# Mutants of an antibody Fv against chaperone NapD

The target is chaperone NapD from Aggregatibacter actinomycetemcomitans.

Target sequence: MNKTDILTMEDAKDWHIVGLVVQGKPQKIPVIRTALLAIPHTEIPTFDENIGKIVAVMQSHDPHVLLKNMESVKEIDGVITVSLIYHQQDEQPE

Starting Fv, with the heavy chain (HC) and light chain (LC) each numbered sequentially: VH: QVQLVQSGAEVKKPGASVKVSCKASGYRFRLYPIHWVRQAPGQGLEWMGYIFPILDLTKYNEKFKGKATMTSDTSASTAYMELSSLRSDDTAVYYCARNGFRYAALAYWGQGTTVTVSS VL: DIVMTQSPSTLSASVGDRVTITCKASQSISKFLAWYQQKPGKAPKLLISDASRLQSGVPSRFSGSGSGTEFTLTISSLQPDDFATYFCQQDYTSSFTFGQGTKLEIK

The two are predicted to dock like this:
């Protein structure tokens, strides 16, 4: 199975969705929020500036784009760590 | 489309408890917090806190710690808020709400649940 | 907590008037400010997020402006459907706070 076949299978099934916890300096949380929202298909369900945490949801139909967008978060000024907390396809209606 | 449907009105006596439900549909329930907002008669809006299902995480406005308990049932796509030791000044409309796409402001609201506490 | 103060508390105006409601924050909140409309017996309706981003389905006569500590909601030509109470709310911190509300009375 080549890379093209893998991407085609994933595109034919579902959007790829990840949830991230972004740990940053508390005083940088507003700047980090703004930078995260500049990334395509990125949302911030919640954050807590007192403990320096932001929860982000990222989506893409292309898993390589998703990985690149996730990696770009590490480059945002004030970000200390990025942890994956959700990596499941949306299989159940809500 | 996102919908939030709340349980019906409640009349309680002081000292009792009440549990308000908020059933969500039209989105991935686990990925977004459900906020609770109260409005006492003739008063403004007051943020109470949220439950975030994917992390099983709650955050409370300090004013409501010990009064409110927020929980969720992911299999039912339902959030709950329980108020304990009810007093007459807990009489209010209680709303559940969810943030909108790409911003934290509350774009989706339940219809509200009126809780009346009277002797 | 960030205190949000609205003025005026009550505003009377006629259909067709230009109306401005002000919201002041006790500290800078950048652009993290929302405006809501609430009619009696109804849930609040989000009008504007991020100080100036008009929500889908909200009439273009509504606009928001401001940053830092002072924000305004403007209705350019008041309609009968616009009588309501308006609230501002900051989401700069994760502990949301609302202004006390402005009741807009028409005629």
């Amino acid at each position: 199975m080549n890379k093209t076949d893998i991407l085609t299978m994933e595109d034919a099934k579902d959007w790829h969705i990840v949830g991230l916890v972004v740990q940053g300096k508390p005083q940088k949380i507003p700047v980090i929020r703004t930078a995260l929202l500049a990334i395509p298909h990125t949302e911030i369900p919640t954050f807590d500036e007192n403990i320096g945490k932001i929860v982000a949801v990222m989506q893409s139909h292309d898993p390589h784009v998703l990985l690149k967008n996730m990696e770009s978060v590490k480059e945002i000024d004030g970000v200390i760590t990025v942890s994956l907390i959700y990596h499941q396809q949306d299989e159940q209606p809500e | 489309q996102v919908q939030l449907v709340q349980s019906g009105a409640e009349v309680k006596k002081p000292g009792a408890s009440v549990k308000v439900s908020c059933k969500a549909s039209g989105y991935r329930f686990r990925l977004y917090p459900i906020h609770w907002v109260r409005q006492a008669p003739g008063q403004g809006l007051e943020w109470m806190g949220y439950i975030f299902p994917i992390l099983d995480l709650t955050k409370y406005n300090e004013k409501f710690k010990g009064k409110a308990t927020m929980t969720s049932d992911t299999s039912a796509s339902t959030a709950y808020m329980e108020l304990s030791s009810l007093r007459s000044d807990d009489t209010a409309v209680y709303y559940c709400a969810r943030n909108g796409f790409r911003y934290a402001a509350l774009a989706y609201w339940g219809q509200g649940t009126t809780v009346t506490v009277s002797s | 907590d960030i205190v949000m103060t609205q003025s005026p508390s009550t505003l009377s105006a006629s259909v067709g008037d230009r109306v401005t409601i002000t919201c002041k924050a006790s500290q800078s909140i950048s652009k993290f400010l929302a405006w809501y409309q609430q009619k009696p017996g109804k849930a609040p309706k989000l009008l504007i997020s991020d100080a100036s981003r008009l929500q889908s389905g909200v009439p273009s006569r509504f606009s928001g402006s401001g940053s830092g500590t002072e924000f305004t909601l403007t209705i350019s030509s008041l309609q009968p459907d616009d009588f309501a109470t308006y609230f501002c709310q900051q989401d700069y911190t994760s502990s949301f706070t609302f202004g006390q509300g402005t009741k807009l009375e028409i005629k």

All structures here are computed, so every effect on binding is a prediction and not a measurement.

## 1. LC phenylalanine 32 to aspartate

In the starting design, which is the first baseline, LC Phe32 lies against target Pro30 and Arg33. Predicted affinity for the aspartate mutant drops sharply, and the baseline is kept. The mutant cannot be placed reliably on NapD, so its contacts are unknown. Aspartate could in principle pair with an arginine, but it probably cannot replace the broad nonpolar face that the ring offers this helix.

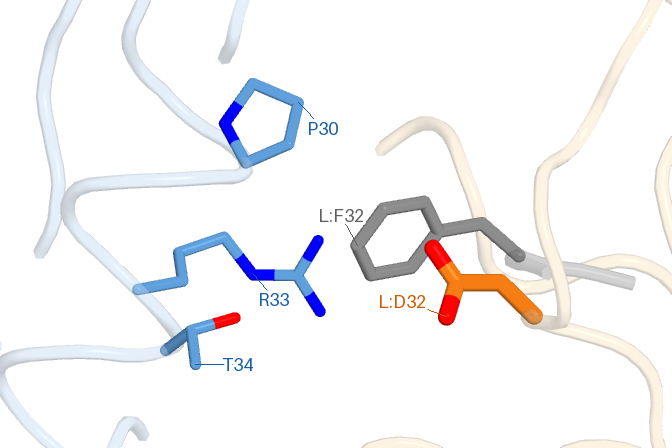
LC phenylalanine 32 (gray) to aspartate (orange), with target Pro30, Arg33 and Thr34 in blue. Throughout, dashed lines are the polar contacts of just the one model drawn; only those that persist from model to model count as bonds in the text.

## 2. HC arginine 28 to tryptophan and lysine 59 to phenylalanine

HC Arg28 touches target Ile17 and forms a salt bridge with target Asp90, while HC Lys59 pairs with target Asp48. Relative to the baseline, the double mutant is predicted to bind worse, and it is set aside. No dependable model of its complex emerges. Removing positive charges that face acidic loops is a plausible cause, although the cost cannot be assigned to either mutation.

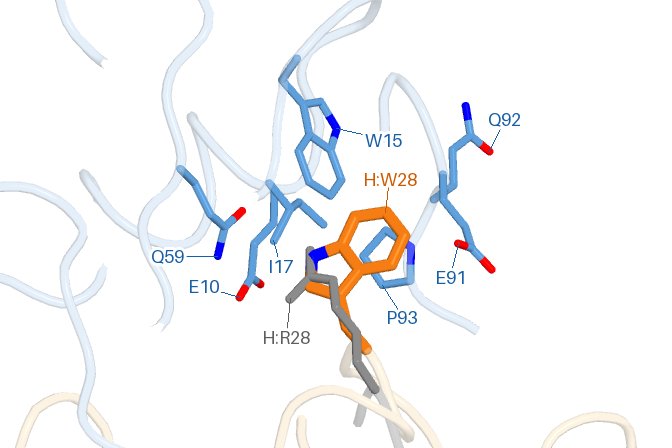
HC arginine 28 to tryptophan, with target residues including Trp15, Ile17 and Glu91.

## 3. LC serine 94 to tyrosine

LC Ser94 rests on target Phe47 and hydrogen-bonds to its backbone, and it bonds to target Glu49 through both side chain and backbone. The predicted effect of tyrosine is strongly unfavorable for binding, so serine stays. The mutant's bound position is uncertain. A small hydroxyl group seems to suit this close approach to the target loop, where a large ring would have little room.

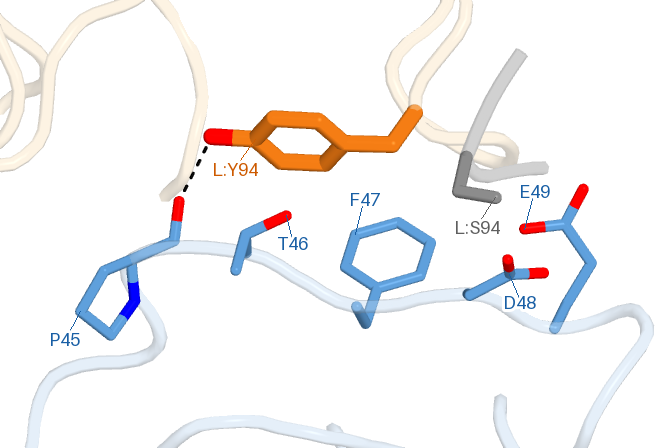
LC serine 94 to tyrosine, beside the target loop from Pro45 to Glu49.

## 4. HC tyrosine 103 to serine

HC Tyr103, in CDR-H3, makes no lasting contact with NapD. Built from the baseline, the serine mutant is predicted to be neither a stronger nor a weaker binder, and it is not adopted. Serine also stays clear of the target, which may explain why losing the ring matters little.

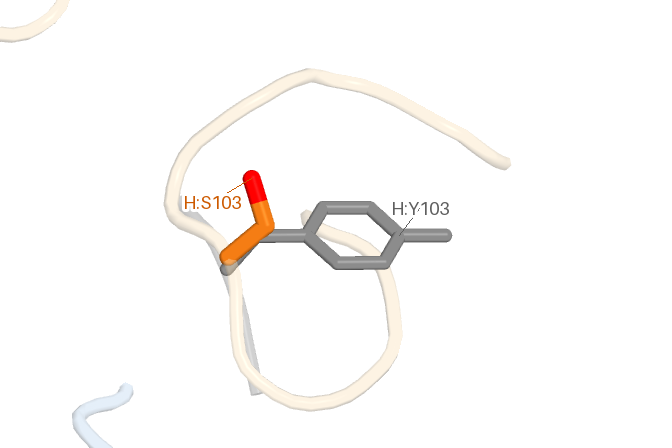
HC tyrosine 103 to serine, with no target residue near enough to be drawn.

## 5. HC phenylalanine 52 to tyrosine

HC Phe52 covers target Pro45, Thr46 and Val55. Following the change to tyrosine, NapD is expected to be bound about as well as by the baseline, which stands. HC Tyr52 touches the same residues, suggesting that the shared ring does the work and the hydroxyl adds little.

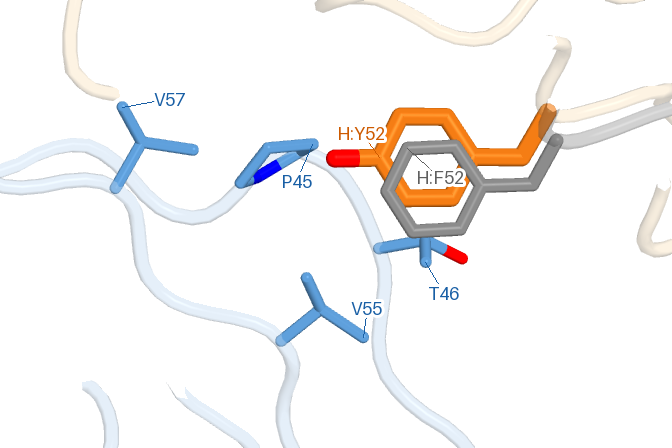
HC phenylalanine 52 to tyrosine, with target Pro45, Thr46, Val55 and Val57.

## 6. HC isoleucine 54 to threonine and arginine 102 to methionine

HC Ile54 contacts target Tyr86. HC Arg102 leans on target Leu37 and hydrogen-bonds to the backbone of target Leu37, Ile39 and Thr42. Predicted affinity for the double mutant falls steeply, and both mutations are dropped. The modeled complex is too uncertain to yield contacts. Methionine cannot donate arginine's hydrogen bonds, and threonine offers less nonpolar surface than isoleucine, so either change or both could be responsible.

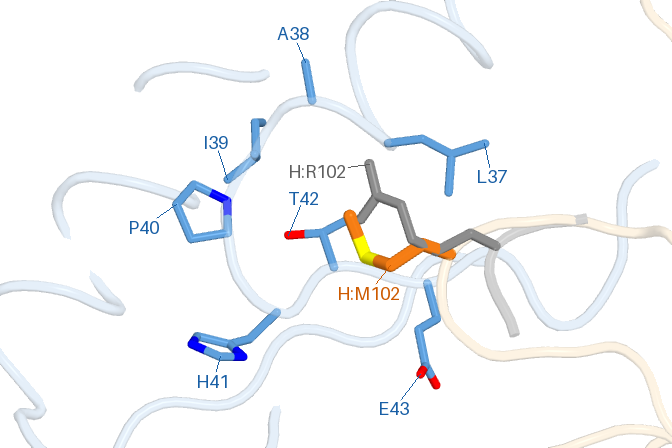
HC arginine 102 to methionine, with the target segment from Leu37 to Glu43.

## 7. HC phenylalanine 101 to asparagine

HC Phe101 sits against target Glu43. Relative to the baseline, the asparagine mutant is expected to bind about the same, and it is not retained. HC Asn101 still meets that glutamate, and HC Leu31 gains contact with target Ile17. An aromatic ring appears unnecessary beside this acidic side chain.

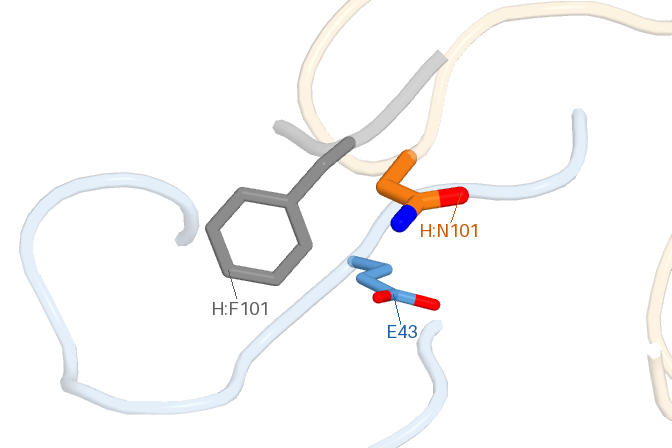
HC phenylalanine 101 to asparagine, with target Glu43.

## 8. HC isoleucine 54 to leucine

HC Ile54, in CDR-H2, meets Tyr86 on a target strand. The predicted effect of leucine is favorable for binding, and this mutant becomes the baseline. HC Leu54 reaches target Ile85 as well as Tyr86, while HC Phe52 loses contact with target Pro45. Leucine is the same size as isoleucine but branches farther from the backbone, a shape that may fit the strand better.

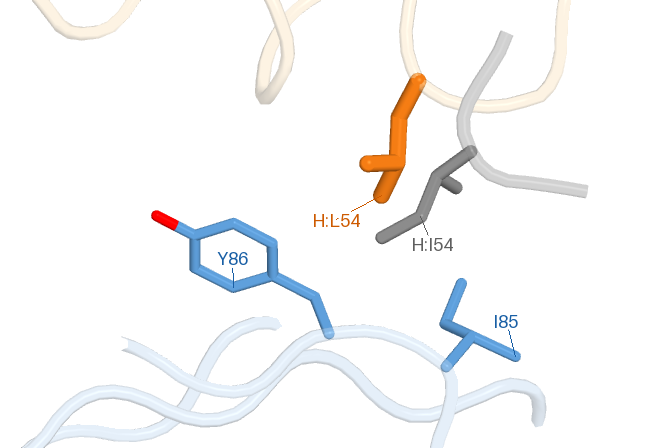
HC isoleucine 54 to leucine, with target Ile85 and Tyr86.

## 9. HC arginine 30 to leucine and leucine 31 to phenylalanine

HC Arg30 only grazes target Tyr86 and Glu91, and HC Leu31 rests on target Tyr86. The double mutant is modeled as neither stronger nor weaker than the baseline, which is kept. HC Leu30 has no stable partner, whereas HC Phe31 spans target Ile17, Val57 and Tyr86. Packing elsewhere is both gained, as between HC Phe52 and target Pro45, and lost, as between HC Leu54 and target Ile85. These changes may offset one another.

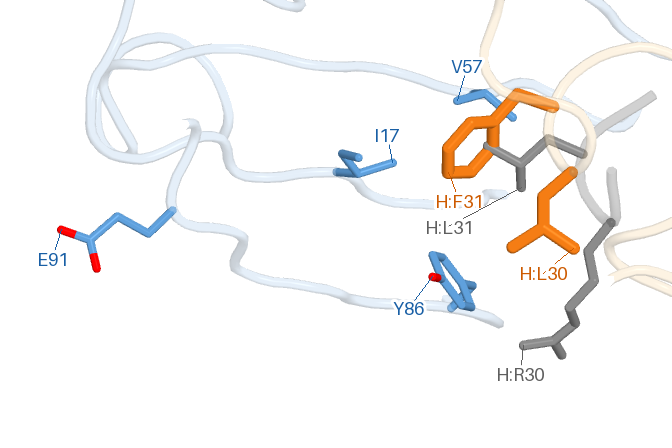
HC arginine 30 to leucine and leucine 31 to phenylalanine, with target Ile17, Val57, Tyr86 and Glu91.

## 10. HC phenylalanine 101 to arginine

HC Phe101 presents an uncharged ring to target Glu43. Following the change to arginine, NapD is expected to be bound better than by the baseline, and the mutation is carried forward. HC Arg101 forms a salt bridge with that glutamate. The surrounding packing shifts just as it does in mutant 9, which brings no gain, so the charge pair is the likelier cause. The lack of benefit from uncharged asparagine agrees with this reading.

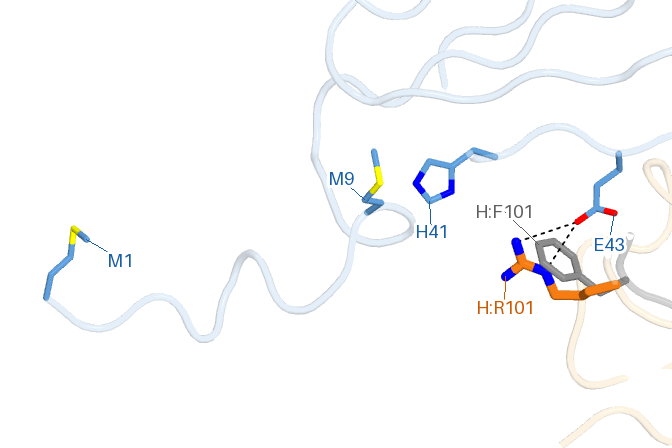
HC phenylalanine 101 to arginine, with target Met1, Met9, His41 and Glu43.

## 11. HC tyrosine 32 to arginine and arginine 101 to asparagine

In this baseline HC Tyr32 just brushes target Glu43, the salt-bridge partner of HC Arg101. Predicted affinity for the double mutant stays about the same, and the baseline holds. HC Arg32 now pairs with target Glu43 and Glu94, HC Asn101 keeps only a faint contact, and HC Arg28 also engages target Glu94. A positive charge near target Glu43 may therefore serve similarly from either position.

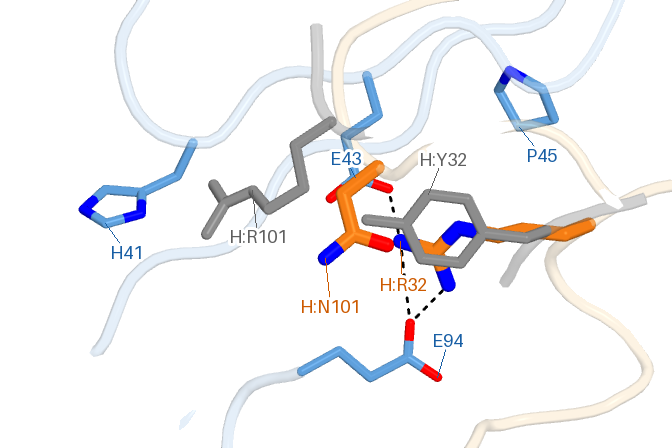
HC tyrosine 32 to arginine and arginine 101 to asparagine, with target His41, Glu43, Pro45 and Glu94.

## 12. HC asparagine 99 to valine and alanine 104 to leucine

HC Asn99 has no persistent contact with NapD, and HC Ala104 scarcely reaches target Arg33. Relative to the baseline, this mutant is predicted to bind better, and both mutations are kept. HC Val99 meets target Pro45, and HC Leu104 settles against target Ile44 and Phe47. HC Tyr32 also regains target Pro45, and LC Asp91 recovers its salt bridge with target Arg33. Fuller coverage of the loop's nonpolar residues is a likely reason, though neither mutation is tested alone.

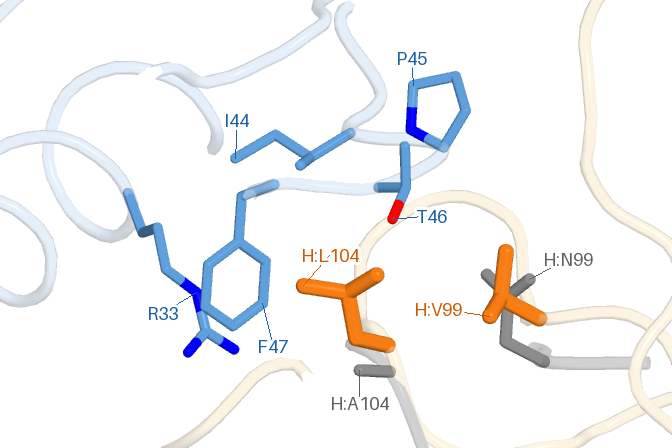
HC asparagine 99 to valine and alanine 104 to leucine, with target Arg33 and Ile44 through Phe47.

## 13. HC leucine 55 to valine

HC Leu55 lies in marginal contact with target Val55 and Ile85. The predicted effect of valine is unfavorable for binding, so leucine remains. HC Val55 skims only target Ile85, while HC Arg30 gains packing against target Tyr86. The shorter side chain may cover the strands less well, but such faint contacts do not fully explain the loss.

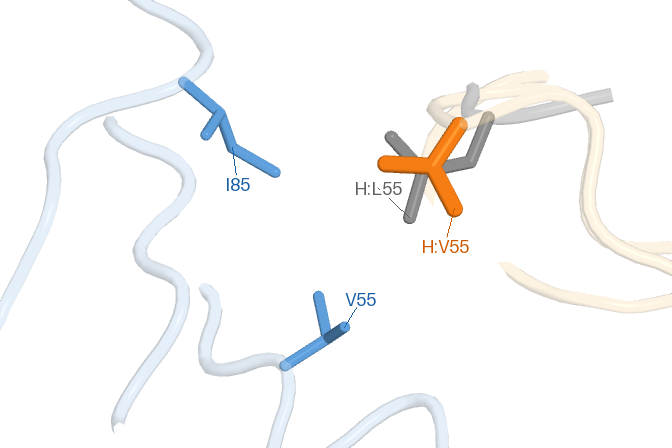
HC leucine 55 to valine, with target Val55 and Ile85.

## 14. HC leucine 104 to valine

HC Leu104 contacts target Ile44 and Phe47. The valine mutant is computed to be neither the stronger nor the weaker binder, and the baseline is unchanged. HC Val104 keeps those partners, HC Lys59 pairs again with target Asp48, and HC Arg101 bonds to the backbone of target Glu94. This nonpolar patch seems to accept either branched side chain, and the added polar contacts bring no evident net gain.

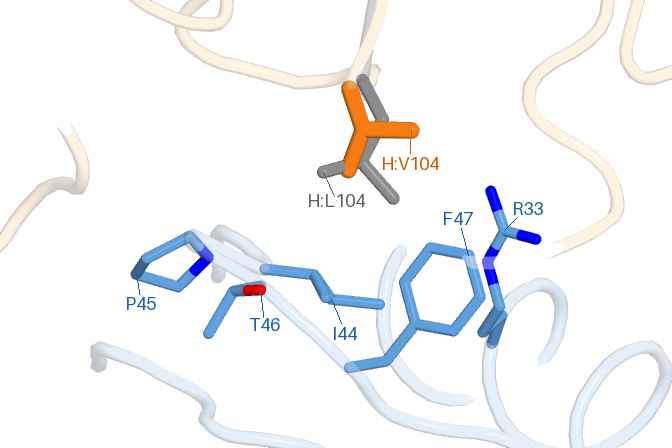
HC leucine 104 to valine, with target Arg33 and Ile44 through Phe47.

## 15. HC leucine 57 to glutamate

HC Leu57, in CDR-H2, has no consistent partner on the target. Following the change to glutamate, NapD is expected to be bound better, and the mutant takes over as baseline. HC Glu57 forms a salt bridge with target Lys53, with no other contacts changing. The gain probably comes from placing a complementary charge where leucine had little to offer.

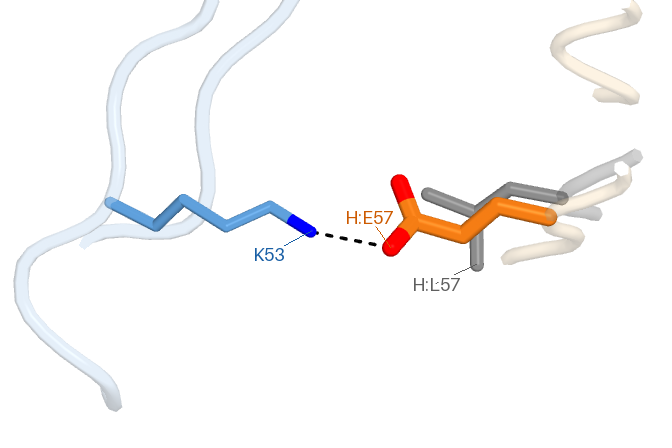
HC leucine 57 to glutamate, with target Lys53.

## 16. HC leucine 31 to isoleucine and leucine 54 to phenylalanine

HC Leu31 lies on target Val57 and Tyr86, and HC Leu54 shares that tyrosine. Predicted affinity for the double mutant goes down by a wide margin, and both leucines stay. HC Ile31 retains only target Val57, while HC Phe54 touches target Ile85 and Tyr86. HC Tyr32 loses its packing with target Glu43, and HC Phe52 leaves target Pro45, which HC Val99 picks up. The altered shapes may disturb the fit of neighboring residues, but their separate effects are unresolved.

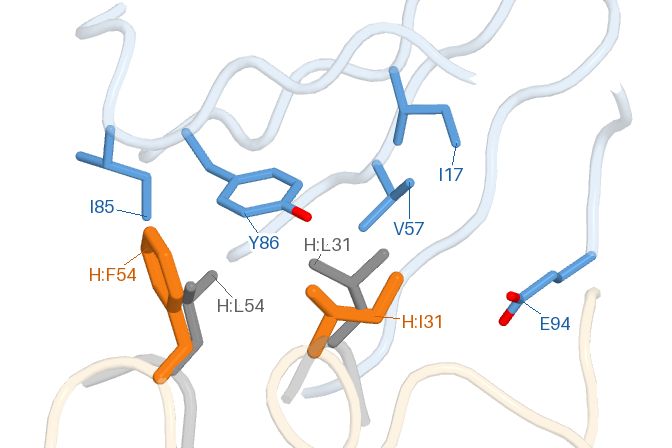
HC leucine 31 to isoleucine and leucine 54 to phenylalanine, with target residues including Val57, Ile85 and Tyr86.

## 17. HC arginine 30 to phenylalanine and tyrosine 103 to serine

HC Arg30 now rests against target Tyr86, and HC Tyr103 still has no regular contact. Relative to the baseline, the double mutant is expected to bind better, and it is adopted. HC Phe30 keeps target Tyr86, HC Ser103 lightly touches target Leu37, and HC Leu104 gains target Arg33. HC Tyr50 trades its hydrogen bond to target Thr46 for packing, HC Leu55 loses target Ile85, and HC Arg102 loses its bond to the target Leu37 backbone.

Ring-to-ring packing by HC Phe30 is a plausible contributor, since HC Ser103 alone is neutral in mutant 4. That comparison uses an earlier baseline, however, so the gain belongs to the pair.

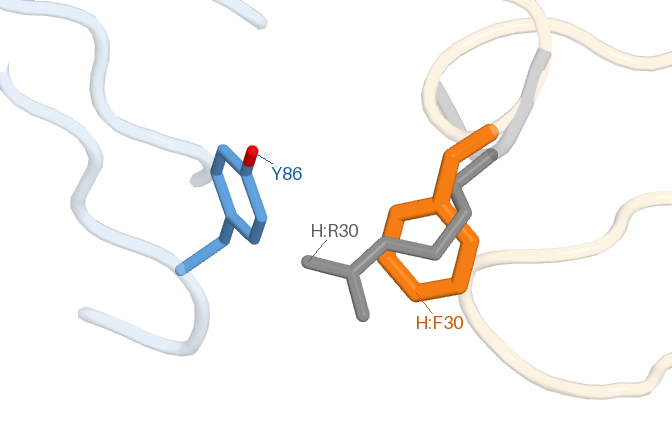
HC arginine 30 to phenylalanine, with target Tyr86.

## Final design

Mutant 17 is the best design overall, with a confidently modeled interface and far better predicted binding than the start. It carries HC Phe30, Leu54, Glu57, Val99, Arg101, Ser103 and Leu104, and its LC is unchanged.

Final sequence: VH: QVQLVQSGAEVKKPGASVKVSCKASGYRFFLYPIHWVRQAPGQGLEWMGYIFPLLDETKYNEKFKGKATMTSDTSASTAYMELSSLRSDDTAVYYCARVGRRSLALAYWGQGTTVTVSS VL: DIVMTQSPSTLSASVGDRVTITCKASQSISKFLAWYQQKPGKAPKLLISDASRLQSGVPSRFSGSGSGTEFTLTISSLQPDDFATYFCQQDYTSSFTFGQGTKLEIK

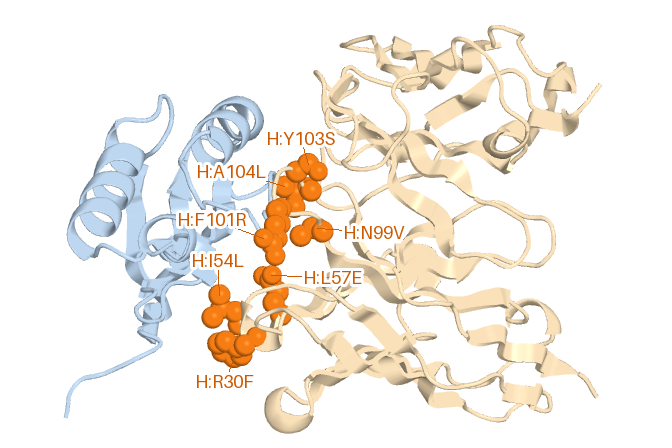
The final complex, with NapD in pale blue, the Fv in pale orange and the side chains that differ from the start as orange spheres.

## What NapD wants from a binder

The predictions favor nonpolar side chains of well-matched shape over the target's strands and the adjoining loop. HC Phe30, Leu31 and Leu54 gather around target Tyr86, and leucine is preferred to valine at HC 55. Phenylalanine or tyrosine at HC 52 covers target Pro45, Thr46 and Val55. Leucine or valine at HC 104, in designs that also have HC Val99, covers target Ile44 and Phe47. The LC supplies a ring at position 32 for target Pro30 and Arg33, and a small hydrogen-bonding serine at position 94 for target Phe47 and Glu49.

Complementary charges are also favored: glutamate at HC 57 for target Lys53, and arginine at HC 101 or possibly HC 32 for target Glu43, although the final model shows HC Arg101 only packing there. HC Arg28 and LC Asp91 pair with target Asp90 and Arg33, respectively.

The predictions weigh most clearly against aspartate at LC 32 and tyrosine at LC 94. They also disfavor the pairs HC Ile31 with Phe54, HC Thr54 with Met102 and, less severely, HC Trp28 with Phe59. Extra contacts do not by themselves ensure better predicted binding, which appears to depend on matching shape and charge while preserving the neighboring fit.